Review of a minibinder against a Dickeya tail fiber assembly protein

Target, the tail fiber assembly protein from Dickeya: MFYATDTGFTLECISNKQVPVTDEVWSELIQGQASGMVITTDHNGYPVLINAPQLTSSQAVANAQAMKSKLLSDAALVIAPFQDAVDLGMATDREVTLLAEWRNYRVLLNRVDTSTAPDITWPAPPAA

Starting design, a helical minibinder of 63 residues: SSPKFLRLFRKMYKPFKAVDPEYGEDFKREVERKIKGKSNKEQMRILQDQLQKFQVWLRLRNQ

The two are predicted to dock like this:
Amino acid sequence: MFYATDTGFTLECISNKQVPVTDEVWSELIQGQASGMVITTDHNGYPVLINAPQLTSSQAVANAQAMKSKLLSDAALVIAPFQDAVDLGMATDREVTLLAEWRNYRVLLNRVDTSTAPDITWPAPPAA
Amino acid sequence: SSPKFLRLFRKMYKPFKAVDPEYGEDFKREVERKIKGKSNKEQMRILQDQLQKFQVWLRLRNQ
């Protein structure tokens, strides 16, 4: 595993700015991130955990707006080929089910009010 | 599957399972389904895509 601030985690080294990260360190970083901590870099460029900084209301809203925009874009890219398969009469039963789940997710996602950040209940993307 | 793929899959599966056992099992099943019949290069791309999706999901959980 490899990490740099501008690349995030990658399975192979893709930049000379990246540092190697062992499976154990990556697991600890991900578990800390899952508990609400933030990953930053030390003086040598290695990833470490810190407590999340307090955000202003406007910073929290801007972060939520960017997240909503990205999630909507991701959903659109997933939905398009499934919708094409359905429209062409080529969809499998699984593809029909996945399309319905992703469209429901996108409906809920569009309804998210980002002005209430950081107090937002995000819909979960479909697991499949 | 190649030895390189097995090492990379283990690198991703264990931490996913440790964070959320239910998501980890779904991740394992989905990866196995998606890689079936793919080249080593395509398997690597699928794993990298799954890593990115997991990191998005983690950010959603904690916001």
């Amino acid at each position: 595993m490899f990490y740099a601030t501008d690349t995030g985690f990658t399975l192979e080294c893709i930049s000379n700015k990246q540092v190697p990260v062992t499976d154990e360190v990556w697991s600890e970083l991900i578990q800390g991130q899952a508990s609400g901590m933030v990953i930053t870099t030390d003086h040598n460029g290695y990833p470490v955990l810190i407590n999340a900084p307090q955000l202003t209301s406007s910073q929290a809203v801007a972060n939520a707006q960017a997240m909503k925009s990205k999630l909507l874009s991701d959903a659109a890219l997933v939905i398009a080929p499934f919708q094409d398969a359905v429209d062409l009469g080529m969809a499998t039963d699984r593809e029909v089910t996945l399309l319905a789940e992703w469209r429901n997710y996108r409906v809920l996602l569009n309804r998210v009010d980002t002005s209430t950040a950081p107090d937002i209940t995000w819909p979960a993307p479909p697991a499949a | 599957s190649s030895p390189k793929f097995l090492r990379l899959f283990r690198k991703m599966y264990k931490p996913f399972k440790a964070v959320d056992p239910e998501y980890g099992e779904d991740f394992k099943r989905e990866v196995e389904r998606k890689i079936k019949g793919k080249s080593n290069k395509e398997q690597m791309r699928i794993l990298q895509d799954q890593l990115q999706k997991f990191q998005v999901w983690l950010r959603l959980r904690n916001q």

The site lay in the N-terminal part of the target. It took in strand residues M1, G8, F9 and T10, loop residues L11 and E12, and a helical stretch presenting D23, W26, S27, I30, Q31, Q33 and A34. Nothing was tested at the bench; all structures and effects on binding were model predictions. Each variant was made from the baseline, meaning the best design so far, and compared with it. The first baseline was the starting design, which could not be placed on the target with confidence.

The series opened with V to T at position 19, in the binder's first helix, where the valine had no assignable contacts. Basically, the mutation pushed predicted binding downward, and it was dropped. The variant had no reliable placement either. Threonine resembles valine in shape but is more polar, so the position may have preferred a hydrophobic side chain.

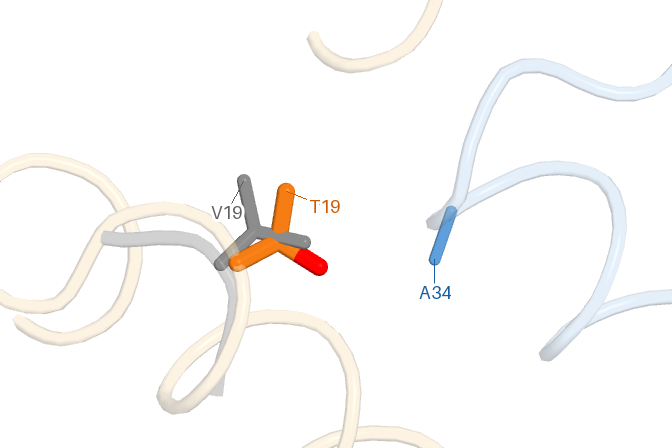
V to T at position 19 near target A34, with the old binder laid onto the new pose, the old side chain gray, the new one orange and the target blue. Here and below, any dashes link polar atoms that lie close in one sampled model; the discussion ignores those that don't recur across predictions.

Next came W to R at position 57, in the third helix, replacing a tryptophan whose partners were unknown. What happened to modelled binding was that it went down. The binding mode remained uncertain, so no contact explained the result, though trading a large aromatic ring for a charge may have cost useful packing.

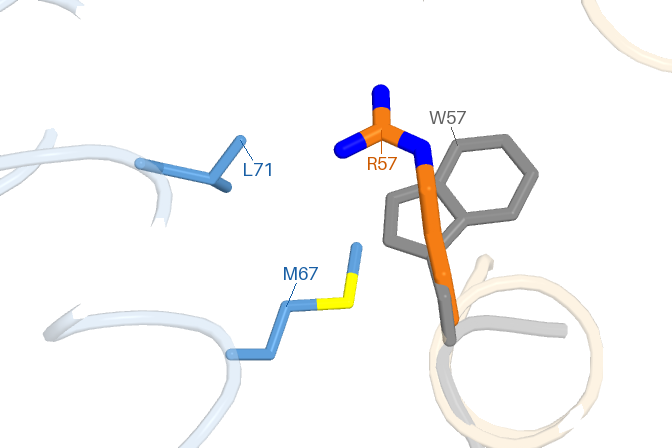
W to R at position 57, with the old binder laid onto the new pose and target M67 and L71 drawn.

In the second helix, R to E at position 33 reversed the charge of a residue that could not be tied to any part of the target. Looking at this mutation, the predicted verdict on binding was unfavorable. The variant found no settled position, which left the cause open.

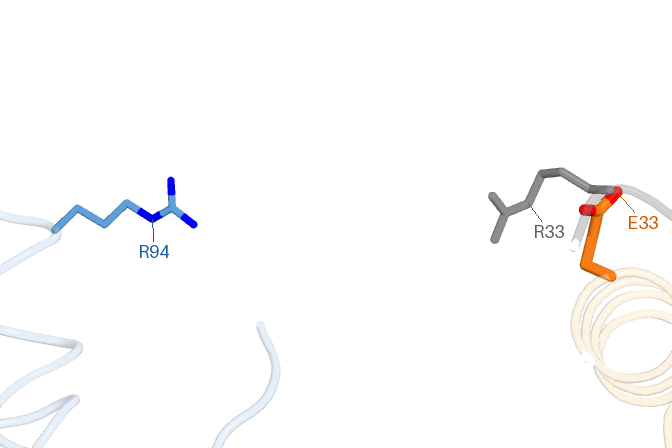
R to E at position 33, shown with target R94.

The mutation R to K at position 33 replaced the same arginine but kept its positive charge. Assessed against the target, this variant showed a loss in predicted affinity, again without a dependable pose. Since lysine and glutamate both fell short, charge alone seemed an insufficient explanation, and arginine's reach or hydrogen bonding may have mattered. The starting design remained the baseline.

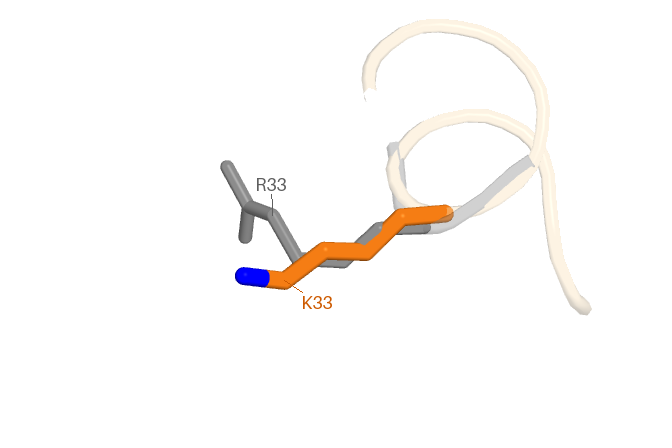
R to K at position 33, with the old binder laid onto the new pose and no target residue near enough to draw.

Back in the first helix, K to L at position 11 replaced a lysine whose contacts were likewise undefined. With this mutation, predicted binding came out far stronger than for the baseline. The binder now took up a well-defined position, with the leucine resting against target D23 and W26. The likely reason was that leucine could cover the tryptophan's nonpolar surface without the cost of burying a charge. This variant became the baseline.

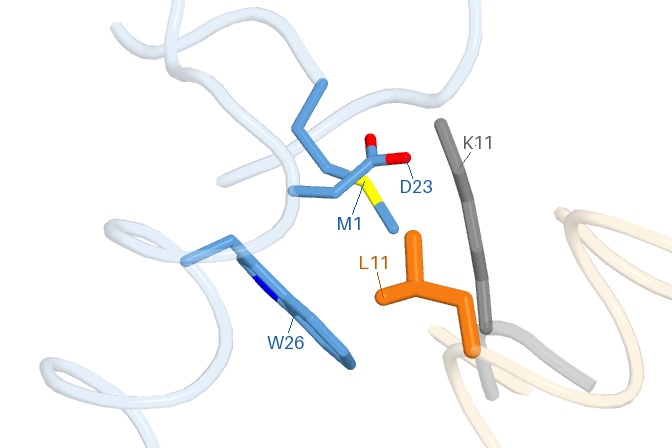
K to L at position 11, with the old binder laid onto the new pose and target M1, D23 and W26 drawn.

Near the binder's C-terminus, L to R at position 60 changed a leucine that lay against target M67. With arginine there, computed binding held roughly steady, and the baseline was retained. The arginine found no lasting partner, while binder L11 picked up a contact with target M1. The M67 contact was probably peripheral and cheap to lose.

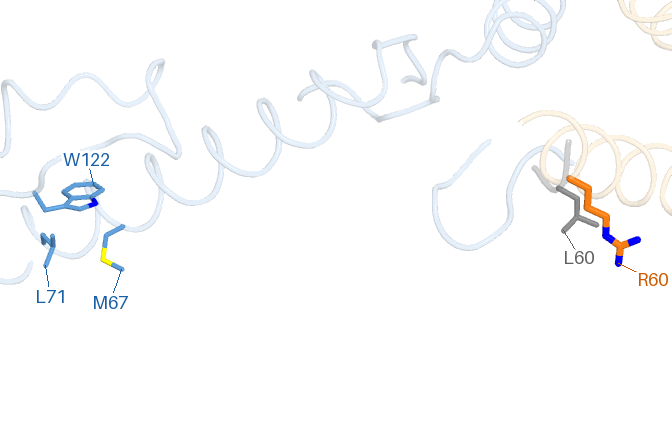
L to R at position 60, shown with target M67, L71 and W122.

Next door, R to P at position 59 replaced an arginine that made no consistent contact with the target. Basically, this moved predicted binding neither way, and it was not carried forward. The proline only grazed target Q33. Proline usually disrupts a helix, but this close to the chain's end any distortion may have stayed local.

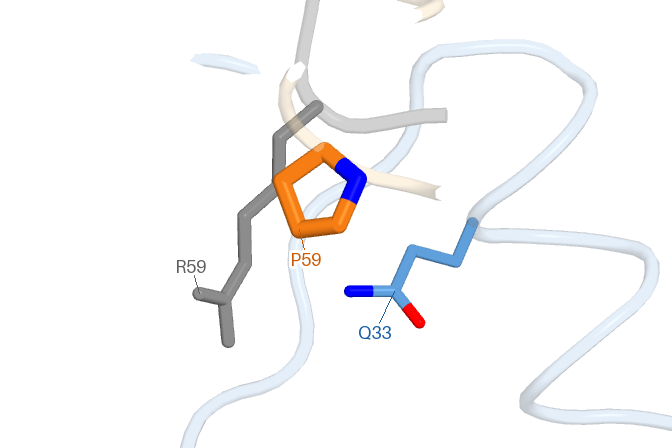
R to P at position 59, shown with target Q33.

In the middle of the third helix, L to F at position 51 enlarged a residue nestled among target M1, F9, T10, L11 and W26. What happened to predicted binding was that it fell. Phenylalanine reached the same residues, but packing was lost elsewhere: binder L8 from target L11, binder M12 from target W26, and binder Q48 from target T10. The ring probably overfilled the pocket and propped its neighbors away from the surface.

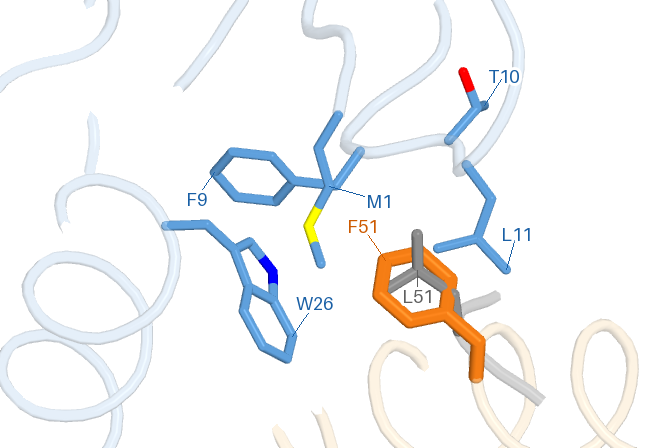
L to F at position 51, shown with target M1, F9, T10, L11 and W26.

The mutation L to W at position 51 put a still larger ring in place of the same enclosed leucine. Here the modelled verdict on binding was strongly unfavorable. The binder could no longer be positioned reliably. The penalty grew with side-chain size from phenylalanine to tryptophan, which suggested a pocket with little room to spare, and leucine stayed.

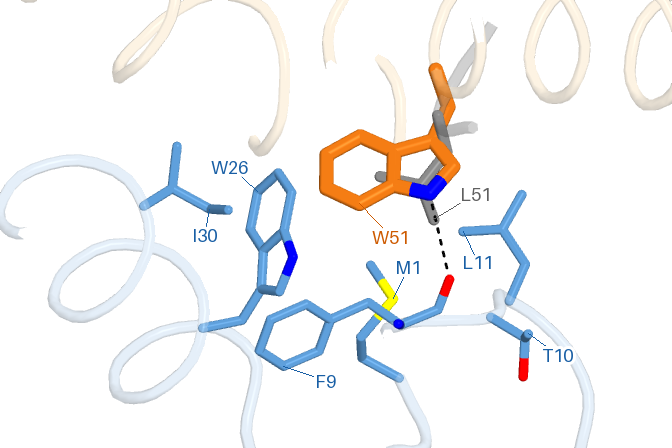
L to W at position 51, shown with target M1, F9, T10, L11, W26 and I30.

A helical turn earlier, Q to L at position 48 replaced a glutamine that lay against target T10 and L11 and hydrogen bonded to the backbone of the latter. Set against the target, this variant suffered a large loss in predicted affinity. No trustworthy pose remained. A leucine side chain cannot hydrogen bond, so it plausibly left a polar group of the target backbone without a partner.

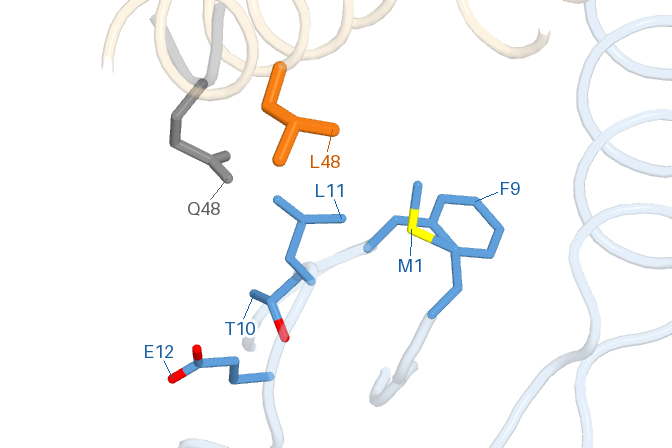
Q to L at position 48, shown with target M1, F9, T10, L11 and E12.

The mutation L to P at position 58 changed a leucine that sat against target Q33 and A34. With proline there, binding was computed to be far weaker than for the baseline, and the complex lost its defined arrangement. Proline had been tolerated at position 59, but here it replaced a residue that engaged the target. Lost packing, a distorted helix or both could have been responsible.

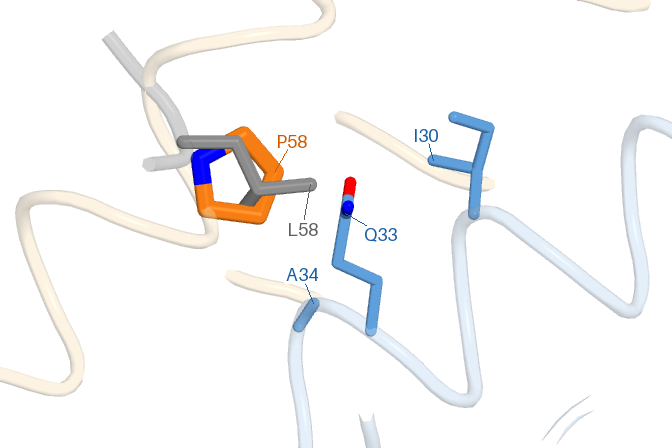
L to P at position 58, shown with target I30, Q33 and A34.

In the second helix, E to D at position 30 shortened an acidic residue that had no regular partner on the target. With aspartate, predicted binding stayed about level, and the glutamate was kept. The new residue made no stable contact either, so a conservative change away from the interface presumably had little to act on.

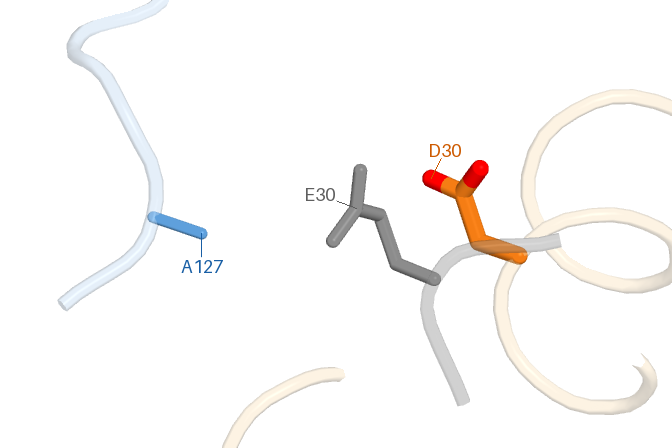
E to D at position 30, shown with target A127.

The mutation L to V at position 60 returned to the leucine touching target M67. In essence, it left modelled binding where it was, and the baseline stood. Valine did not maintain contact with the target. A small hydrophobic residue and a long charged one had now given similar results, strengthening the inference that contact with M67 contributed little.

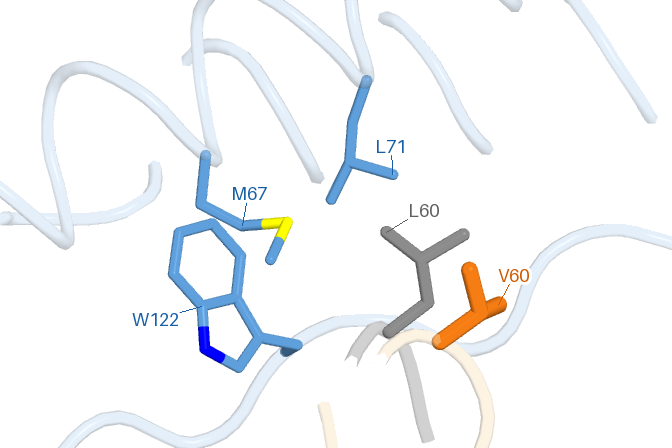
L to V at position 60, shown with target M67, L71 and W122.

In the first helix, F to L at position 16 replaced a ring that leaned on target W26. The predicted effect on binding was that it went down, so phenylalanine stayed. The leucine had no persistent contact with the target. Binder L11, F54 and L58 gained contacts with target M1, W26 and I30, respectively, but these apparently did not make up for the lost aromatic packing.

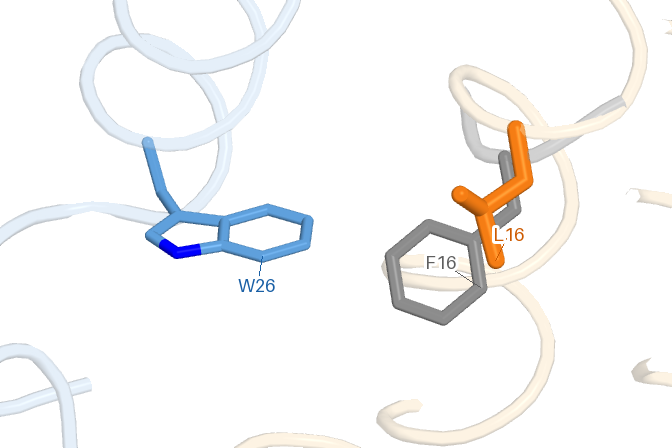
F to L at position 16, shown with target W26.

The mutation Q to E at position 48 placed a charge where glutamine touched target T10 and L11 and hydrogen bonded to the L11 backbone. Looking at this change, the predicted verdict on binding was favorable. Glutamate kept the same packing and hydrogen bond, so the contacts alone did not explain the gain. A carboxylate may have accepted a stronger bond from the backbone, which would also fit the poor result with leucine. The glutamate joined leucine 11 in the baseline.

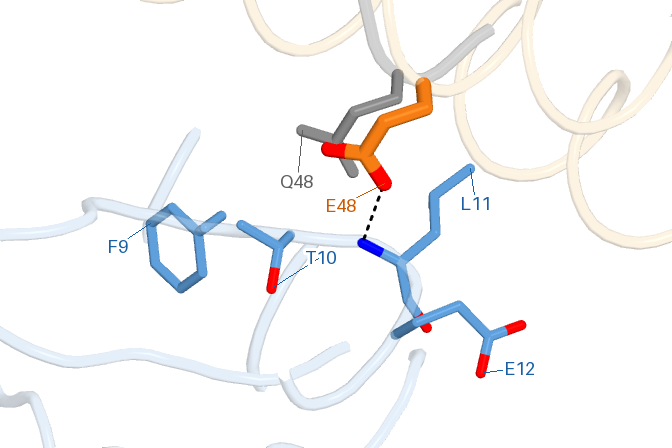
Q to E at position 48, shown with target F9, T10, L11 and E12.

Within the first helix, P to V at position 15 replaced a proline that touched target W26. Assessed against the target, this variant gave a large gain in predicted affinity and became the baseline. Valine kept the W26 contact and extended to target S27 and I30, while binder M44 came to rest on target L11. Broader hydrophobic coverage and a more regular helix without proline were both plausible causes, and this variant could not separate them.

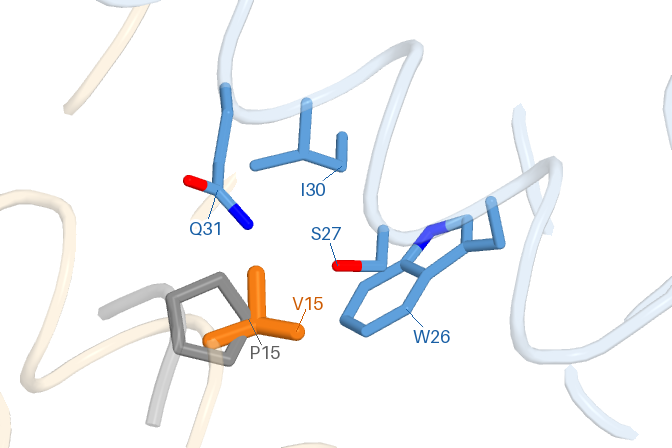
P to V at position 15, shown with target W26, S27, I30 and Q31.

The best design overall combined K to L at position 11, P to V at position 15 and Q to E at position 48. It was predicted to bind far better than the starting design, with a confidently modelled interface.

Its sequence: SSPKFLRLFRLMYKVFKAVDPEYGEDFKREVERKIKGKSNKEQMRILEDQLQKFQVWLRLRNQ

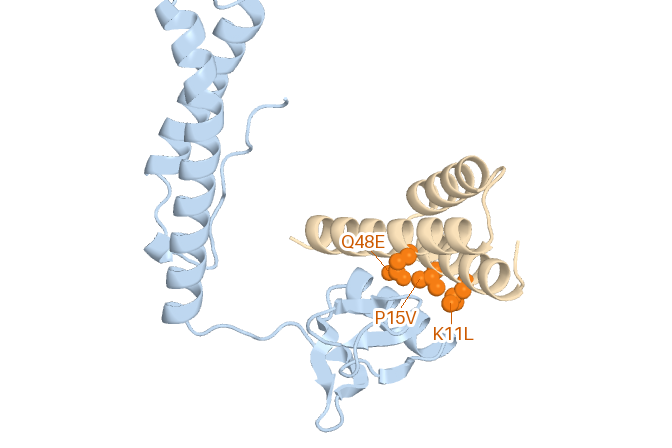
The whole final complex, with the target pale blue, the binder pale orange and the side chains that differ from the start as orange spheres.

The predictions favored a binder that surrounded target W26 with hydrophobic side chains from its first and third helices. Binder L11, M12, V15, F16 and L51 all met that tryptophan. Among the residues tried, the preferences were leucine at 11, valine at 15, the aromatic phenylalanine at 16 and nothing bulkier than leucine at 51. Around this center, binder L8 and M44 covered target L11, binder F54 met target I30, binder V19 met target A34, and binder L58 lay on target Q33 and A34.

The predictions also favored a hydrogen-bonding side chain at position 48, facing the target backbone, with glutamate ahead of glutamine. Binder Q52 and Q55 bonded to the backbone of target F9, and binder R61 and N62 to that of target A34 and Q33, respectively. Salt bridges joined binder K4 to target E12 and binder R7 to target D23. These additional polar positions were never varied, so their individual worth remained unknown.

The choices to avoid, by these predictions, were lysine at 11, proline at 15 or 58, leucine at 16 or 48, and aromatic rings at 51. Positions 30, 59 and 60 accepted the mutations tried with little change in predicted binding.